The target is a single-stranded DNA-binding protein from Chryseobacterium, or possibly one domain of it.

Target sequence: MVKPELTFICKIKEIFDLEVFSSGVKKRSINAMVLHRRKVEIFEISFYNKYVTEVDKLNKTGIFKIECIIRSEVFEDKKTEKNTYFTHIIGLTTIKIGNT

The binder is an antibody Fv, starting as: VH: EVKLHQSGAELVNPGASVKISCKAPGYIITSGRVEWVKQRPGHGLEWIGEIYPYEGKTNYNEKFKDKATFTADTSSNTAYMQLSSLTSDDSAVYYCAKRSLRYWGQGTTVTVSS VL: DIELTQSPSSMYASLGERVTITCKASQDIDYSLNWFQQKPGKSPKTLIYHASSLADGVPSRFSGSGSGQDYSLIISSLEFEDMGIYYCLQSETLPYTFGGGTKLELK

Predicted complex (target, then binder):
Amino acid sequence: MVKPELTFICKIKEIFDLEVFSSGVKKRSINAMVLHRRKVEIFEISFYNKYVTEVDKLNKTGIFKIECIIRSEVFEDKKTEKNTYFTHIIGLTTIKIGNT
Amino acid sequence: EVKLHQSGAELVNPGASVKISCKAPGYIITSGRVEWVKQRPGHGLEWIGEIYPYEGKTNYNEKFKDKATFTADTSSNTAYMQLSSLTSDDSAVYYCAKRSLRYWGQGTTVTVSS
Amino acid sequence: DIELTQSPSSMYASLGERVTITCKASQDIDYSLNWFQQKPGKSPKTLIYHASSLADGVPSRFSGSGSGQDYSLIISSLEFEDMGIYYCLQSETLPYTFGGGTKLELK
């Protein structure tokens, strides 16, 4: 059982199409605008495999609670021996909690 | 990482048609929509439209509805754009793209001889 | 169709200079404004999406701001590799439309 690490209360700015890789991996991403902040902040949240169906619950008119985990990806530039770190936000559950 | 590969440059006569292909090795390109963009020399970028292959749905920019036709072939994992009745105004670089223009092909130069 | 007016159409700037490029939409596009960089012979590369979100792999000297109809791309300290043409794109309403572009050249 995957335990969520963070939660967004958000509206949805963009819902991307399903991506299917030759490996069989499925991915579907969204761009979520976080509510109740002084500054507009928009985050990309990606749903994988069985979790892609959670995106079906989303639309651009609702307000949603989205539970996520965080994954790190590290790339090493062999010439400089420096690491580049990317933080990925991976969606687990979506619940509609209101309307905009 | 998604890399889109387009067919090569075309030199064509006025009035002819050309068909540009778009592929992505390692990726099922026809699982979601494919978008098409035009760039003329010295001009900016123009969104031509999009196709959703499994649904058969297309959305064309009205400017291009009588010029461009989108198709896709799931068995070959290839998206296509056909340009018809070519004129010098159609000489341009044409791109395929995915994920709301986040992933771009390398471009296909079409030159219509005068 | 939504018109995007980019300003300036071209400009010269020095290394280390702060550069601002603007994009004005003919109507409210609710943060659905994207910025692209294109170098000669290359495909466009996404820099900013949804007005202010930095795309992966894009240096932090790039930033975006704005709301409603008025948006800006900012390069905090110009580097040699930043030369090229910059385009804005609205993705709020079909058909998607691009600004006319801004050519950025070294002074």

The site lies mostly on strands, with a few loop residues, and mixes charged side chains such as Lys13 and Glu19 with hydrophobic ones such as Phe16, Ile42 and Phe86. Numbering is sequential along each chain, not by an antibody scheme. All structures and outcomes here come from computed comparisons, and none is measured. Each design is compared with the baseline, the best design so far.

Problem 1. The starting Fv has no reliable pose, so its residues have no known partners. Does light-chain D30F, in CDR-L1, do anything to binding?

Solution. Yes, it weakens predicted binding. An aromatic ring replaces a negative charge, but the pose stays uncertain and no contact explains the loss.

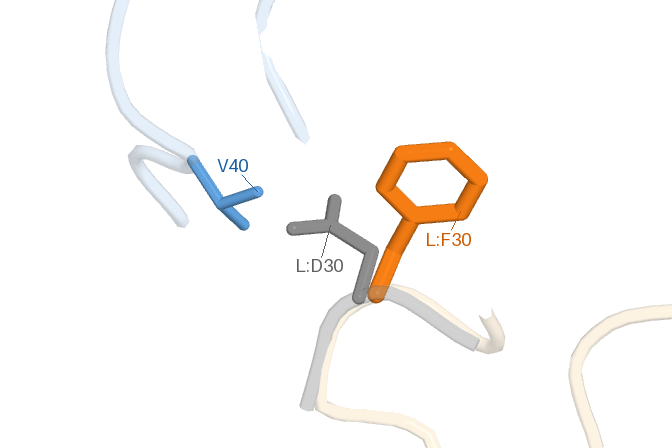
Light-chain D30F near target Val40, with the old binder overlaid on the new pose; close-ups show old side chains gray, new ones orange and target residues blue. The close-ups each come from a single predicted structure, whose polar contacts are dashed; the text goes by what most predictions agree on, which may be fewer bonds.

Problem 2. Could heavy-chain Y27S, at a CDR-H1 tyrosine with no assigned contacts, give a tighter hold?

Solution. No, the modelled hold is looser. Serine offers much less packing surface, though without a settled pose that explanation is a guess.

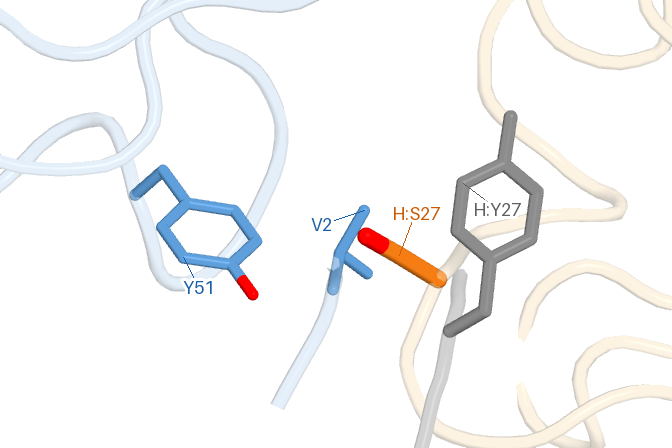
Heavy-chain Y27S, overlaid, with target Val2 and Tyr51.

Problem 3. Should heavy-chain S100G + light-chain D30F, at unplaced residues of CDR-H3 and CDR-L1, be avoided?

Solution. Yes, predicted binding drops, and the pose is unresolved. Adding a flexible glycine does not rescue D30F.

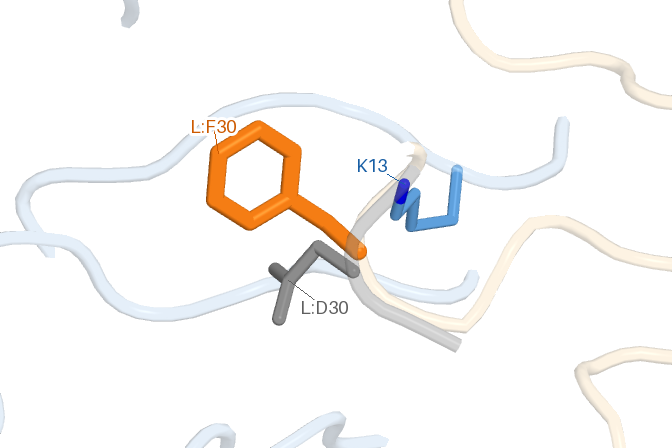
Light-chain D30F, overlaid, with target Lys13.

Problem 4. Neither heavy-chain Tyr27 nor Arg99, in CDR-H3, has a known partner. If we make heavy-chain Y27R + R99H, do we lose affinity?

Solution. Yes, computed affinity falls. A positive charge effectively moves between loops, but no dependable pose shows which substitution matters.

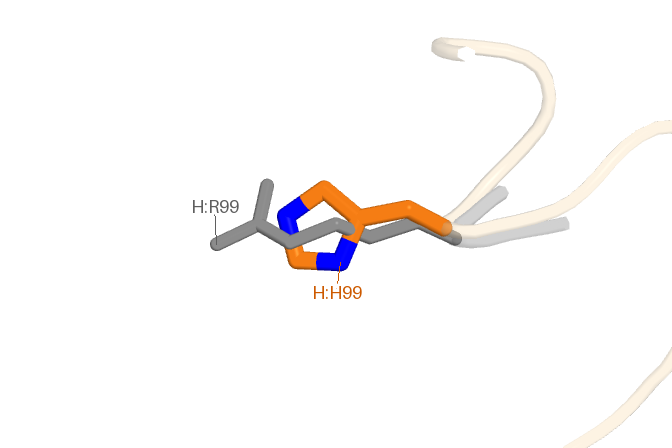
Heavy-chain R99H, overlaid, with no target residue close enough to draw.

Problem 5. Does heavy-chain I28T + light-chain D30F, at unplaced positions in each chain's first CDR, bring stronger binding than the baseline's?

Solution. No, modelled binding weakens and the pose remains unclear. A smaller, more polar residue at heavy-chain 28 also fails to offset D30F.

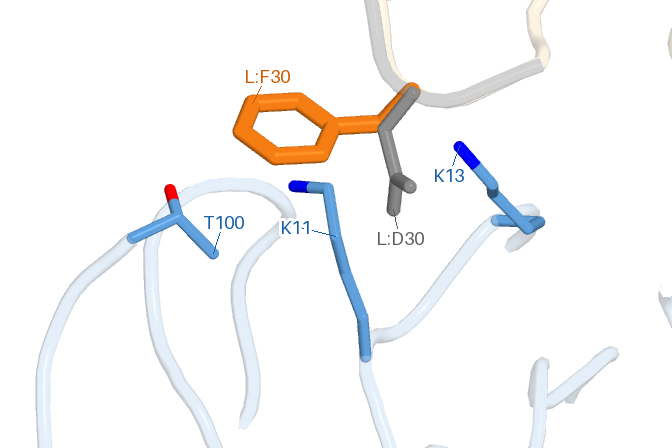
Light-chain D30F, overlaid, with target Lys11, Lys13 and Thr100.

Problem 6. Does heavy-chain G26A + light-chain S53D, at CDR-H1 and CDR-L2 residues without assigned contacts, affect binding at all?

Solution. Yes, it is predicted to weaken it. Alanine restricts the backbone and aspartate adds charge, but with no trustworthy pose the cause is unknown.

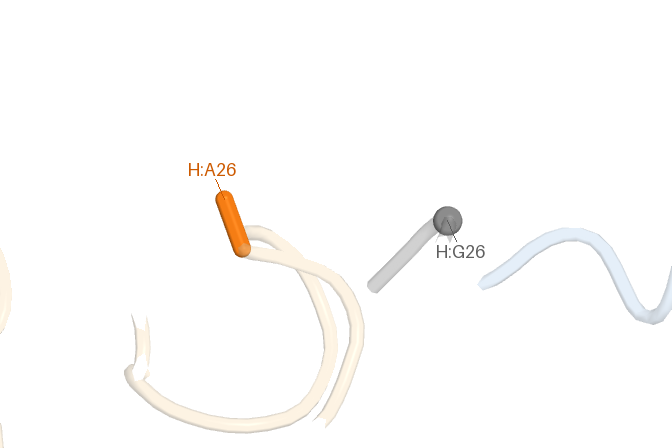
Heavy-chain G26A, overlaid, with no target residue in range.

Problem 7. Could light-chain D56I, at a CDR-L2 aspartate with no established partner, tighten the hold?

Solution. No, a looser hold is expected. The binder gains a hydrophobic side chain but still finds no definite placement.

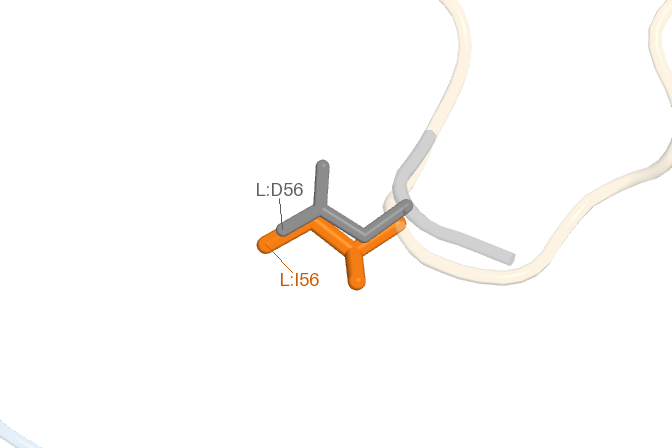
Light-chain D56I, overlaid, with no target residue near enough to show.

Problem 8. Should light-chain S53V, at a serine whose contacts are unknown, be avoided?

Solution. Yes, computed binding drops. Valine trades a hydroxyl for a branched nonpolar group, and the uncertain pose offers no explanation.

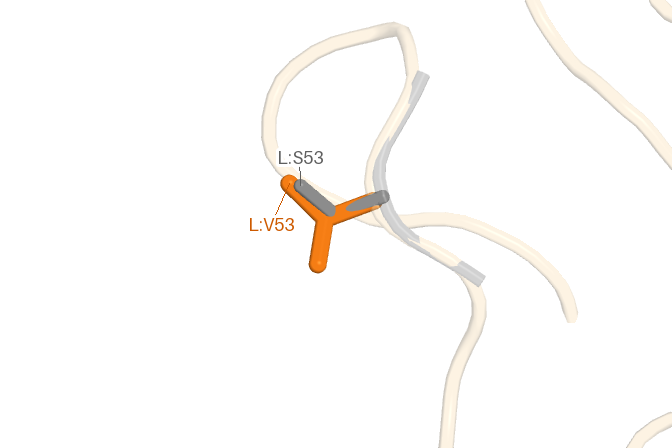
Light-chain S53V, overlaid, with no target residue in range.

Problem 9. If we make heavy-chain Y27D + light-chain D30S, again at unplaced residues, do we lose affinity?

Solution. Yes, predicted affinity falls, with no reliable pose. Every replacement at either position has so far lost, suggesting that the original side chains are useful.

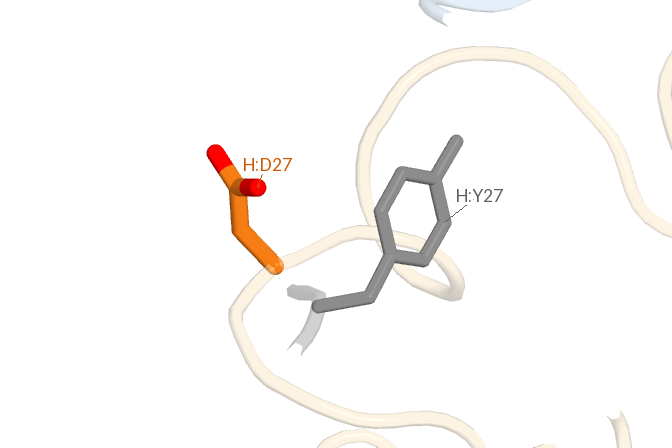
Heavy-chain Y27D, overlaid, with no target residue close enough to draw.

Problem 10. Does light-chain H50K, at a CDR-L2 histidine without known contacts, bring about stronger binding?

Solution. No, binding weakens in the model. A flexible cation replaces a ring, but the pose is too doubtful to say why this hurts.

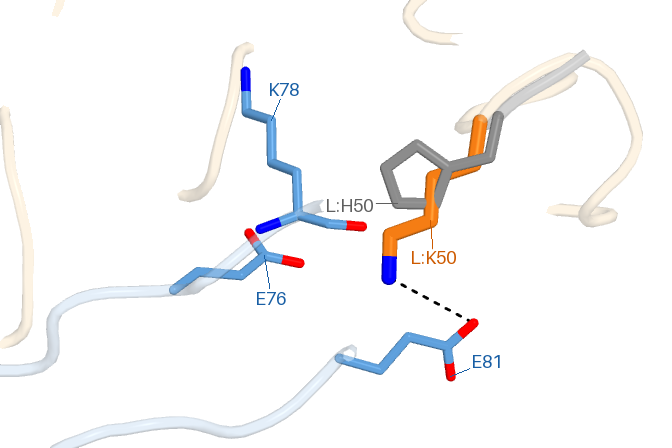
Light-chain H50K, overlaid, with target Glu76, Lys78 and Glu81.

Problem 11. Does heavy-chain G26N + light-chain S52K, at CDR-H1 and CDR-L2 residues with no assigned partners, do anything to binding?

Solution. Yes, it strengthens predicted binding, and this design becomes the baseline. A credible pose appears: heavy-chain Asn26 forms a backbone-to-backbone hydrogen bond with target Ser22, and light-chain Lys52 hydrogen-bonds to the backbone of target Val40. Asparagine may favor a suitable loop shape while lysine supplies reach, but their contributions cannot be separated.

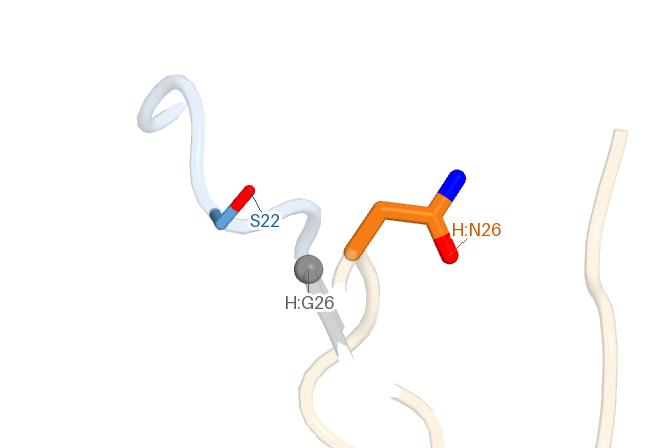
Heavy-chain G26N with target Ser22.

Problem 12. In this baseline, light-chain Asp56 only grazes target Phe86. Could light-chain D56I give a tighter hold here?

Solution. Yes, the modelled hold is tighter, and the substitution is kept. Ile56 packs against Phe86. Elsewhere, heavy-chain Val2 gains packing with target Phe21, and light-chain Tyr49 with target Asn31. A nonpolar side chain plausibly suits the aromatic ring better than a carboxylate does. The same substitution lost in design 7, so its benefit seems to depend on the binder already being positioned.

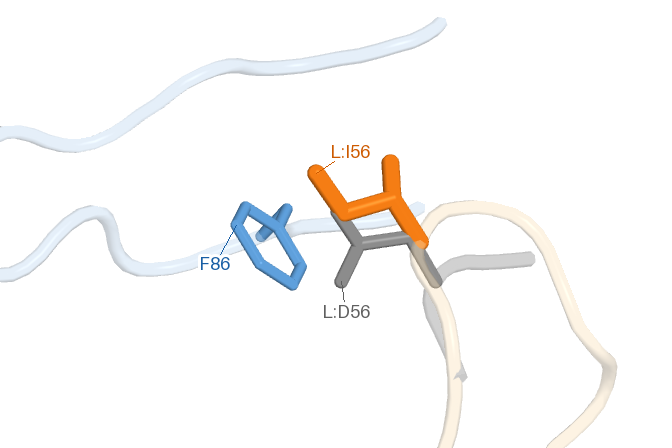
Light-chain D56I with target Phe86.

Problem 13. Light-chain framework Tyr49 lies against target Asn31 and Glu44, and light-chain Ser53 hydrogen-bonds to the backbone of target Ile42. Should light-chain Y49D + S53P be avoided?

Solution. No, it greatly boosts predicted binding and becomes the baseline. Pro53 packs on Ile42, while Asp49 meets target Phe16 despite sitting near the like-charged Glu44. Heavy-chain Pro25 and Tyr27 gain backbone hydrogen bonds to target Ser22. Heavy-chain Arg99 now packs on target Glu19 and escapes the like charge of target Lys27. Hydrogen bonds from heavy-chain Ser100 and light-chain His50 to target Glu14 are lost.

A smaller residue at 49 and a stiffer CDR-L2 may let the whole Fv settle more favorably, but neither substitution is tested alone.

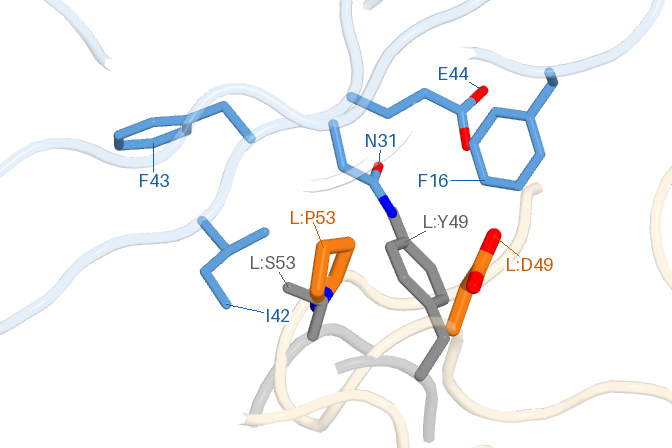
Light-chain Y49D + S53P with target Phe16, Asn31, Ile42, Phe43 and Glu44.

Problem 14. Heavy-chain Tyr103, in CDR-H3, hydrogen-bonds to target Glu19, and light-chain Asp49 touches target Phe16 near Glu44. If we make heavy-chain Y103F + light-chain D49N, do we lose affinity?

Solution. Yes, computed affinity falls sharply, so the baseline stays. Phe103 lacks the hydroxyl and only brushes Glu19, while Asn49 gives up Phe16 for marginal contact with target Asn31. Removing the charge repulsion apparently does not make up for these losses, though either substitution could be responsible.

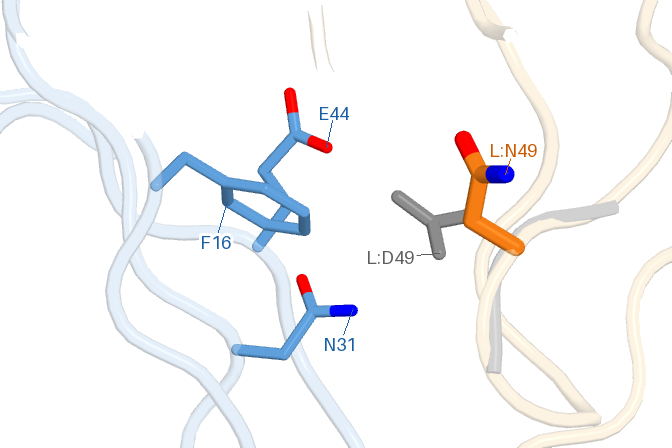
Light-chain D49N with target Phe16, Asn31 and Glu44.

Problem 15. Heavy-chain Asn26 and Tyr27 both make backbone hydrogen bonds with target Ser22. Tyr27 also hydrogen-bonds to target Glu19 and packs on Glu19 and Phe21. Does heavy-chain N26R + Y27R bring stronger binding than the baseline's?

Solution. No, predicted binding is far weaker, and the binder no longer has a dependable pose. Two long cations probably cannot reproduce the loop's backbone fit and aromatic packing.

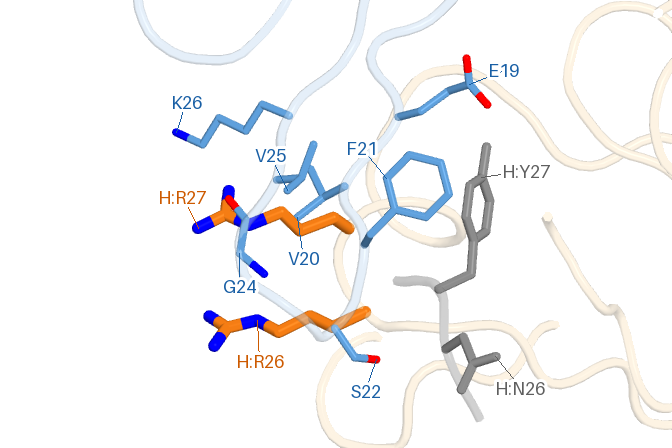
Heavy-chain N26R + Y27R laid onto the earlier pose, with target Glu19, Val20, Phe21, Ser22, Gly24, Val25 and Lys26.

Design 13 is the best overall, with a confidently modelled interface and far better predicted binding than the start. It carries heavy-chain G26N and light-chain Y49D + S52K + S53P + D56I.

Final sequence: VH: EVKLHQSGAELVNPGASVKISCKAPNYIITSGRVEWVKQRPGHGLEWIGEIYPYEGKTNYNEKFKDKATFTADTSSNTAYMQLSSLTSDDSAVYYCAKRSLRYWGQGTTVTVSS VL: DIELTQSPSSMYASLGERVTITCKASQDIDYSLNWFQQKPGKSPKTLIDHAKPLAIGVPSRFSGSGSGQDYSLIISSLEFEDMGIYYCLQSETLPYTFGGGTKLELK

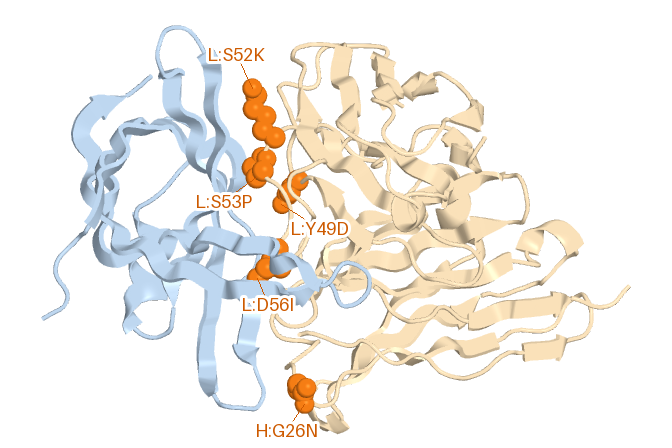
The final complex, with the target pale blue, the binder pale orange and the changed side chains as orange spheres.

The predictions favor a CDR-H1 whose backbone, through heavy-chain Pro25 to Ile28, hydrogen-bonds along target Val20 and Ser22, with tyrosine at 27 meeting Glu19 and Phe21. They favor complementary charges too: heavy-chain Arg33 pairs with target Asp17, heavy-chain Arg99 with Glu19 and Glu44, and light-chain Asp30 and Glu92 with Lys13. Heavy-chain Tyr103 adds a hydroxyl for Glu19.

The target's hydrophobic residues are best covered. Light-chain Asp49 and His50 and heavy-chain Arg99 and Ser100 surround Phe16. Light-chain Tyr31 rests on Met33, Val40 and Ile42, with Lys52 and Pro53 also against Ile42. Nonpolar light-chain Ile56, the only gain traced to a single substitution, covers Phe75 and Phe86.

The predictions discourage replacing heavy-chain Tyr27 or light-chain Asp30, or putting lysine at light-chain 50, although most of that evidence comes from designs with uncertain poses. They weigh most heavily against paired arginines at heavy-chain 26 and 27, and against removing the heavy-chain Tyr103 hydroxyl together with the light-chain Asp49 charge.